# Editing a nanobody against a bacterial lumazine-binding protein

This site on a bacterial lumazine-binding protein poses a problem of mixed chemistry. Its strands interleave aromatic and charged side chains, while a neighbouring helix sets glutamates beside leucines. All structures and outcomes here are computed, so experiments might show something different.

Target sequence: MHHSSTNDDIAAIQQAALDYLESQHNLDPAQMQRSIHPRMVKRTFWTHRGTGKQYLREASAEEMILLAASYNRDGDKFPATPRKTVEILDVQASVASVKLTADEWIDYMHLVKINDQWTVINVLWAYHDQDLHR

Starting nanobody: QVKLQESGGGLVQPGGSLRLSCASSVPIFDISTMGWYRQAPGKQRELVAGILFDDDIAYADSVKGRFTISRDDAKNTVFLQMNSLTTEDTAVYYCNAKLYTEETVEEYWGQGTQVTVSS

The predicted pose of the binder on its target:
Amino acid sequence: MHHSSTNDDIAAIQQAALDYLESQHNLDPAQMQRSIHPRMVKRTFWTHRGTGKQYLREASAEEMILLAASYNRDGDKFPATPRKTVEILDVQASVASVKLTADEWIDYMHLVKINDQWTVINVLWAYHDQDLHR
Amino acid sequence: QVKLQESGGGLVQPGGSLRLSCASSVPIFDISTMGWYRQAPGKQRELVAGILFDDDIAYADSVKGRFTISRDDAKNTVFLQMNSLTTEDTAVYYCNAKLYTEETVEEYWGQGTQVTVSS
């Protein structure tokens, strides 16, 4: 095991979660790439407008890196002082659970430490206004 | 069965433009995310443009400002408008769709269309 205090792990976990959000704000795909594992999957529920049936939507790590480069291109996806609240829910050795709260959505994250690096491997997200999931 | 068919590739001089089309055999775009990937000789396949969650449109840094992805649901077709082409854009371009059902995600690829940018 890499010699690291619990405080070093806490800081690295927080930074990975912040990098995930800030990369989208800053149009920085390299920052996104540093925050996520190459096998990361982001998921949410969605409602098909035509049938009314729900399904699970996914985005891959590659898709999220692409999104970071473009998401806030027009400067209108975040307020002047964006909300970036990181709450570490639990840390057990080399795995962690985090709640990241942004202005429009919440990300529940699982992180893993591999080769002394903490990265996000799962994101389960939702808009605060769940009526937007259609 | 879903089939994706790309068209619109070809040989073009630097600075030129091409419009790629990806037609689906059935109407799938309501339940899909879509992307254009490319693979240059000796390189990994890379995602260059996508219509992602919430119809968010995204582009790789290497193509943004020059490429535009769009779709026409009535024609069941996704487009990639490529402007200001350079030799670095030479690749086989592939259309991809990921269909989300209640129980699974199904991924489909077109056969690819060659884009060659050369003097």

Numbering is sequential along each chain, with no antibody scheme. Each round edits the parent, the best design so far.

## Round 1: D54→E

Predicted affinity increases with D54→E, which is carried forward. In CDR2, the aspartate rests against target W46 and hydrogen-bonds to target Y127. Glutamate trades that bond for one to W46 and adds a salt bridge with target R57, probably through its longer reach. Binder F53 loses contact with target W125.

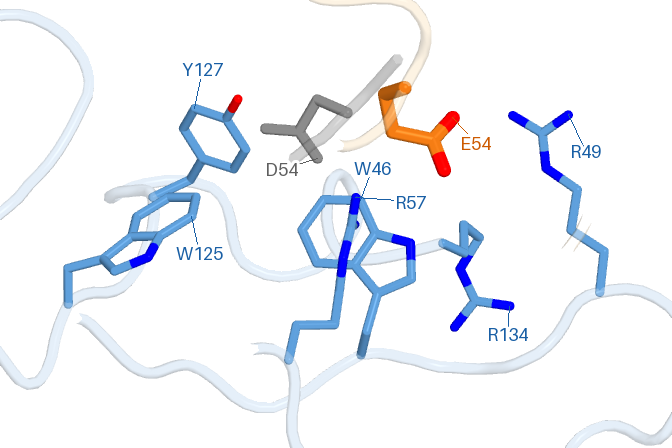
D54→E, with the old side chain gray, the new one orange, and target residues including W46, R57 and Y127 blue. In every panel, a dashed line is a polar contact in that particular model; the text follows the consensus of the predictions, so the two can differ.

## Round 2: S32→D + Y100→L + E106→D

S32→D + Y100→L + E106→D is predicted to be beneficial and becomes the parent. CDR1 position 32, previously without a steady partner, now packs against and hydrogen-bonds to target Y55 and pairs with target R57. In CDR3, L100 gives up tyrosine's contacts with target R57 and E58, keeps Y55 and adds H48. Position 106 remains unengaged.

Binder E54 gains hydrogen bonds to target H48 and the R49 backbone. A second carboxylate at R57 plausibly helps, but no edit is isolated.

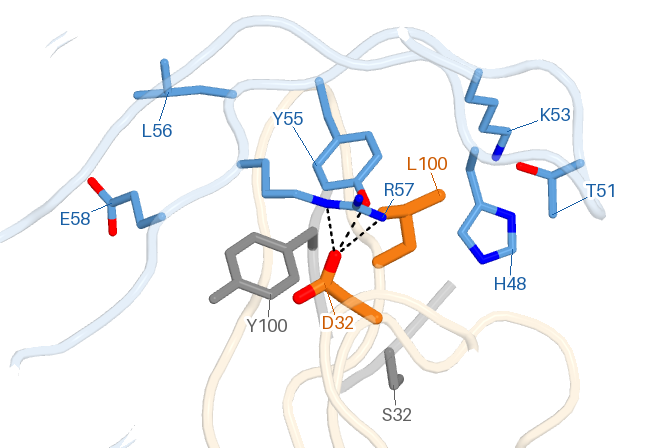
Y100→L and S32→D beside target H48, Y55, R57 and E58.

## Round 3: D32→Y + A58→L

D32→Y + A58→L is predicted to be strongly damaging, so the parent stays. Tyrosine lies against target Y55 and R57 without aspartate's hydrogen bond or salt bridge. In CDR2, L58 reaches target E63 and L67 as well as L66. The pose shifts, and binder E54 loses its bonds to target W46 and H48. Extra bulk apparently cannot replace these polar contacts.

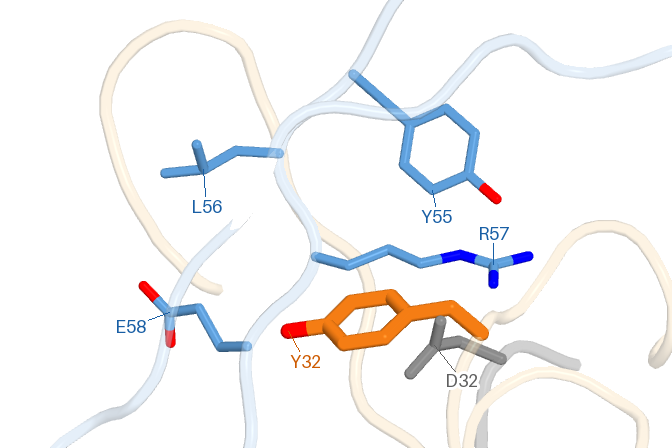
D32→Y near target Y55 and R57.

## Round 4: L52→S + I57→L + E103→D

L52→S + I57→L + E103→D greatly underperforms in silico and is dropped. In the parent, CDR2's L52 touches target L67, while binder I57 and E103 use their backbones to bond to target R73 and L56, respectively. The variant cannot be placed reliably, so lost hydrophobic contact at 52 is only a possible cause.

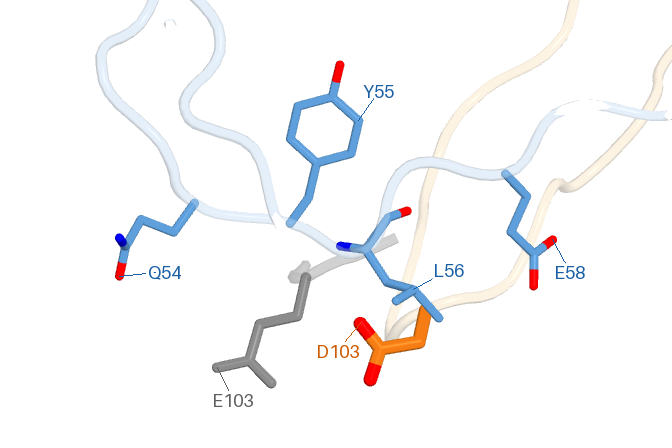
E103→D, with the variant laid onto the parent's pose, near target Q54, Y55 and L56.

## Round 5: F53→Y + K98→R

With F53→Y + K98→R, predicted affinity decreases sharply, and neither edit is kept. Tyrosine meets target R57 and A59 as phenylalanine does. In CDR3, arginine preserves lysine's salt bridge with target E63 but loses its bond to the target E58 backbone. Binder E54 also loses bonds to target W46 and R49, suggesting that even conservative edits can disturb this network.

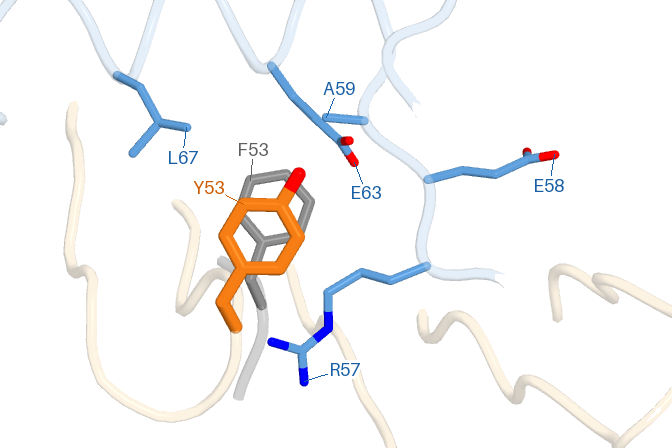
F53→Y beside target R57, A59 and L67.

## Round 6: D32→I + T33→Y

The CDR1 pair D32→I + T33→Y is predicted to be highly deleterious and is discarded. Isoleucine still touches target Y55, but cannot hydrogen-bond to it or pair with target R57. Y33 leans on target E63, which threonine only grazes. As in round 3, losing the aspartate accompanies fewer bonds from binder E54, and both may contribute.

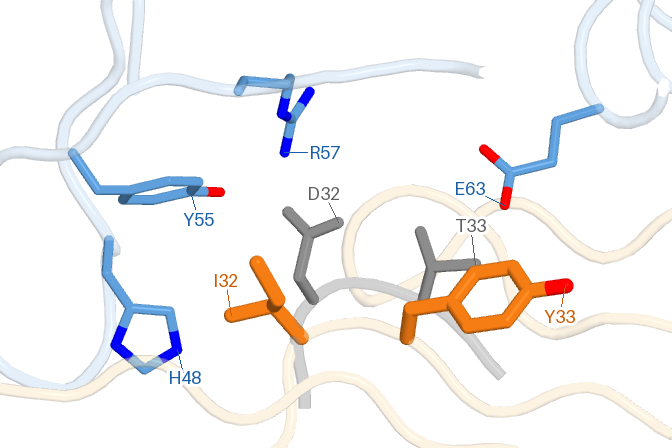
D32→I and T33→Y with target Y55, R57 and E63.

## Round 7: D56→I + T101→G

D56→I + T101→G outperforms the parent in silico and replaces it. CDR2 position 56 moves its contact from target L67 to Y71. A hydrocarbon side chain probably suits this nonpolar patch better than a carboxylate, which is costly to strip of water. CDR3 position 101 has no lasting contact either way, although glycine could contribute by changing the loop's flexibility.

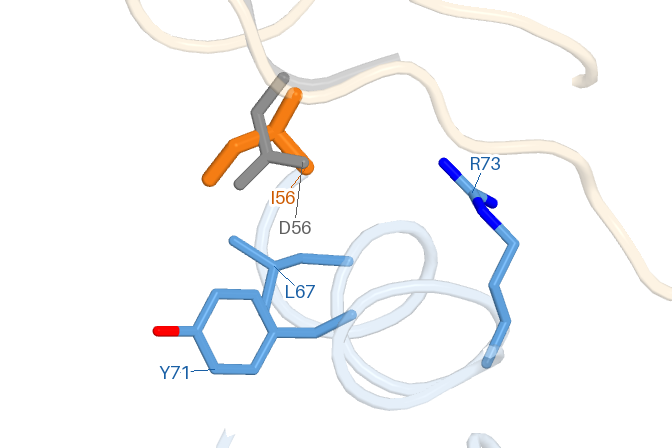
D56→I near target L67, Y71 and R73.

## Round 8: D30→H

D30→H is predicted to be neutral, leaving the parent unchanged. This CDR1 aspartate only brushes target H48 and T51, whereas histidine settles against T51. The added contact seems too peripheral to matter.

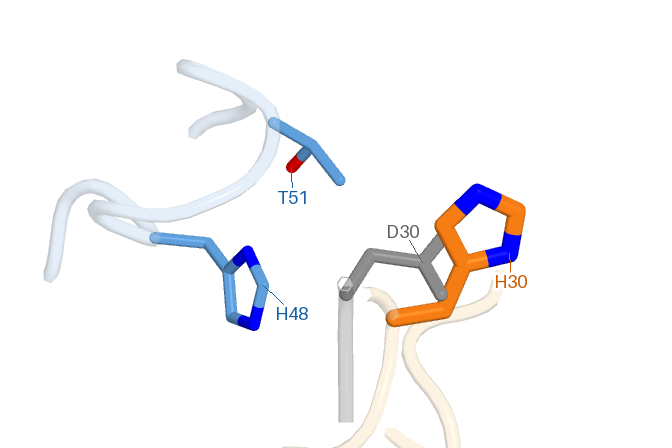
D30→H beside target H48 and T51.

## Round 9: I31→H + Y59→H

I31→H + Y59→H is predicted to be tolerated, with no clear gain, and is not adopted. Either residue at binder position 31 scarcely reaches target H48. CDR2 position 59 bonds to target S70 through its backbone, which may explain why its side chain can change. New contacts from binder L52 to target L66 and binder D61 to target P29 bring no evident benefit.

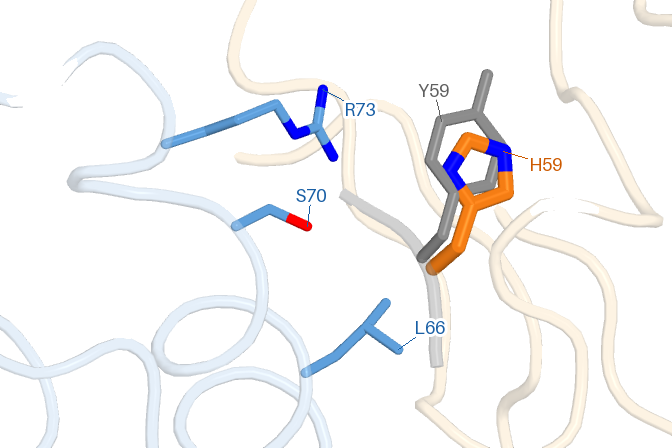
Y59→H near target L66, S70 and R73.

## Round 10: T33→D

The T33→D variant is expected to be a much weaker binder and is set aside. Aspartate gains a salt bridge with target R57 but puts negative charge beside target E63, which threonine merely skims. Binder F53 moves from target A59 and L67 to W46 and W125, and binder E54 loses its bond to W46. Repulsion and rearrangement probably outweigh the new ion pair.

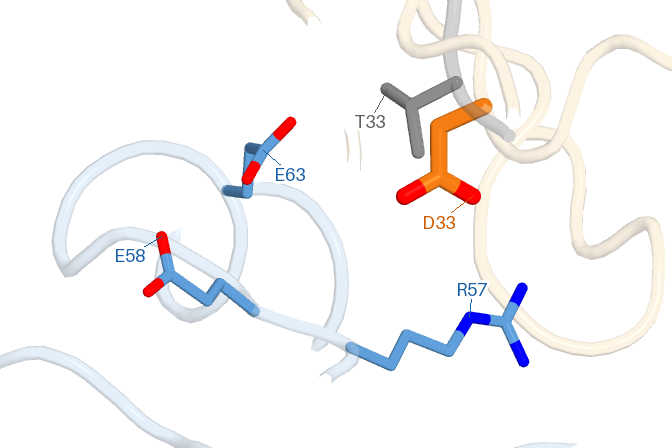
T33→D with target R57, E58 and E63.

## Round 11: I31→P + L52→R + T104→A

Predicted affinity decreases steeply for I31→P + L52→R + T104→A, so the parent stands. R52 pairs with target E63 and bonds to the target E58 backbone, but leucine's contact with target L67 is gone. Binder positions 31 and 104 make glancing contacts at most. The nanobody takes a different pose, so the new bonds do not simply add to the old interface.

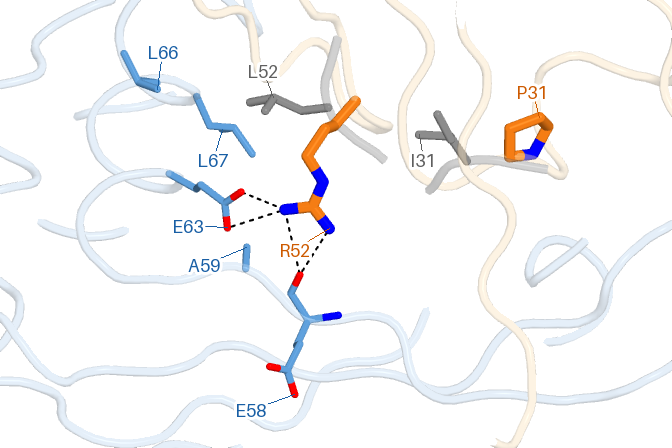
L52→R and I31→P, with target E58, E63 and L67.

## Round 12: I31→F + E54→Q + L100→S

I31→F + E54→Q + L100→S underperforms in silico and is not kept. Glutamine only grazes target R49 and R57, losing glutamate's salt bridge and hydrogen bonds. Serine retains target Y55 but not leucine's contacts with H48 and K53, and binder F31 finds no steady partner. Lost charge and reduced packing are both plausible causes.

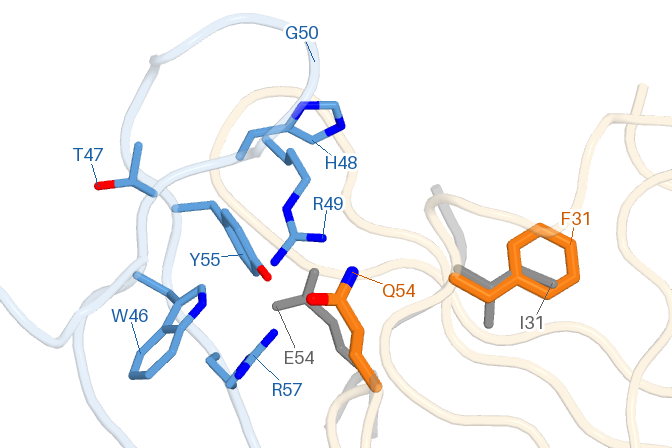
E54→Q and I31→F near target W46, H48, R49 and R57.

## Round 13: F53→I + I57→Y + A58→E

The CDR2 combination F53→I + I57→Y + A58→E is predicted to be severely damaging and is dropped. No dependable pose emerges to explain why. Judging from the parent, it removes a ring from target R57, A59 and L67 and puts a charge where alanine meets target L66. Either could be costly.

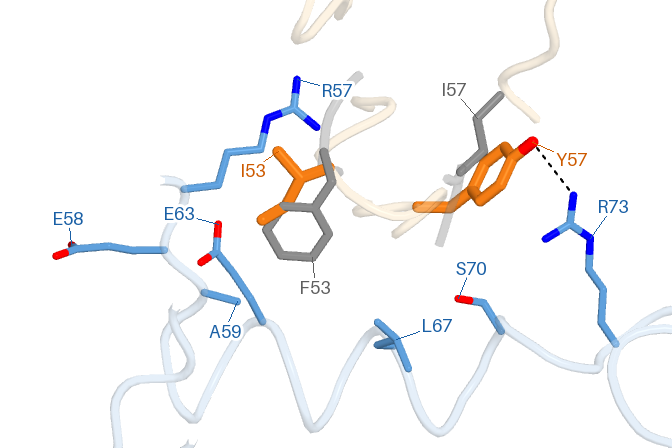
F53→I and I57→Y with target R57, A59, L67 and R73.

## Round 14: F29→M + L52→D + L100→P

A far weaker binder is expected from F29→M + L52→D + L100→P, and the parent remains. There, binder F29 hardly engages the target, L52 lies against target E63 and L67, and L100 against target H48, K53 and Y55. Aspartate might repel E63 and proline might distort CDR3, but the variant's placement is too uncertain to tell.

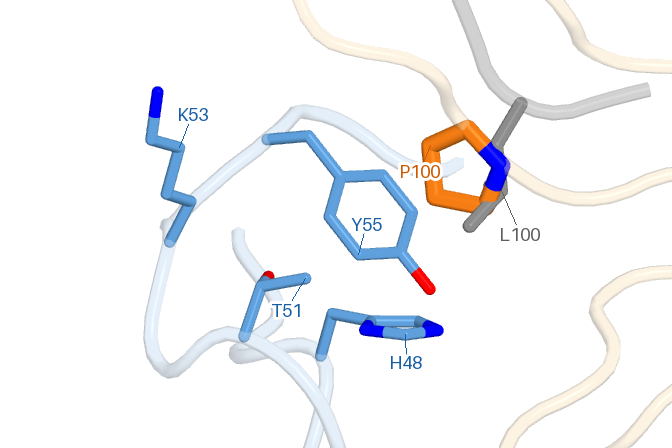
L100→P with target H48, K53 and Y55.

## Round 15: F53→Y + I57→F + L100→F

F53→Y + I57→F + L100→F is predicted to be deleterious and is not carried forward. Binder positions 53 and 57 keep their contacts, but F100 no longer meets target K53. Binder E54 loses target H48, and binder D32 stops packing against target Y55. The ring at 100 may crowd these neighbours, although F53→Y also accompanies a disturbed E54 in round 5.

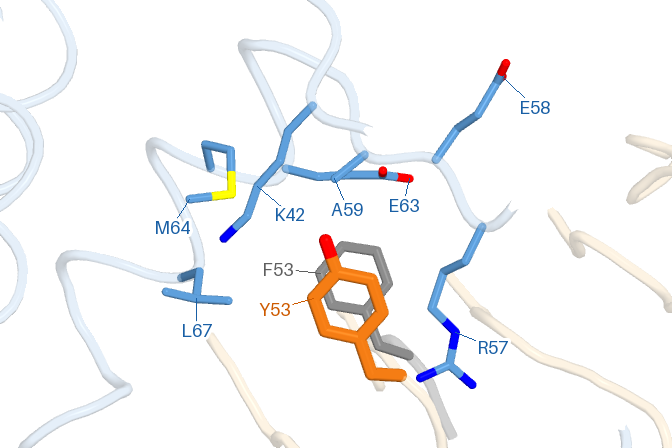
F53→Y among target R57, A59, E63 and L67.

## Final design: S32→D + D54→E + D56→I + Y100→L + T101→G + E106→D

The round 7 design is the best overall. It has a confidently modelled interface and is expected to be a much stronger binder than the start.

Final sequence: QVKLQESGGGLVQPGGSLRLSCASSVPIFDIDTMGWYRQAPGKQRELVAGILFEDIIAYADSVKGRFTISRDDAKNTVFLQMNSLTTEDTAVYYCNAKLLGEETVDEYWGQGTQVTVSS

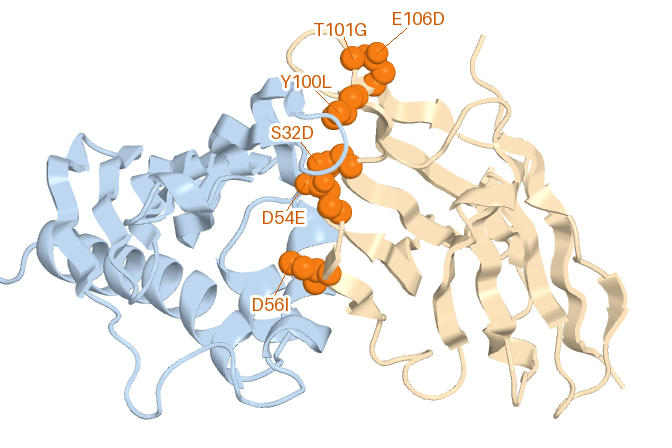
The final complex, with the target pale blue, the binder pale orange and side chains that differ from the start as orange spheres.

On the target's strands, the predictions favor two binder carboxylates around target R57: D32, which also bonds to target Y55, and E54, which reaches target W46, H48 and R49. Only the gain from D54→E is isolated. Leucine at binder position 100 appears to suit target H48, K53 and Y55.

Toward the helix, they favor nonpolar side chains at binder L47, L52, F53, I56 and A58, covering target L66, L67 and Y71, with binder K98 pairing with target E63. Binder positions 57, 59 and 103 add backbone hydrogen bonds, and 30, 31 and 59 tolerate histidine.

The predictions disfavor aspartate at binder position 33, close to target E63. On the weaker evidence of combined edits, they also disfavor removing either carboxylate, making 52 polar, enlarging 58, or replacing F53 or L100.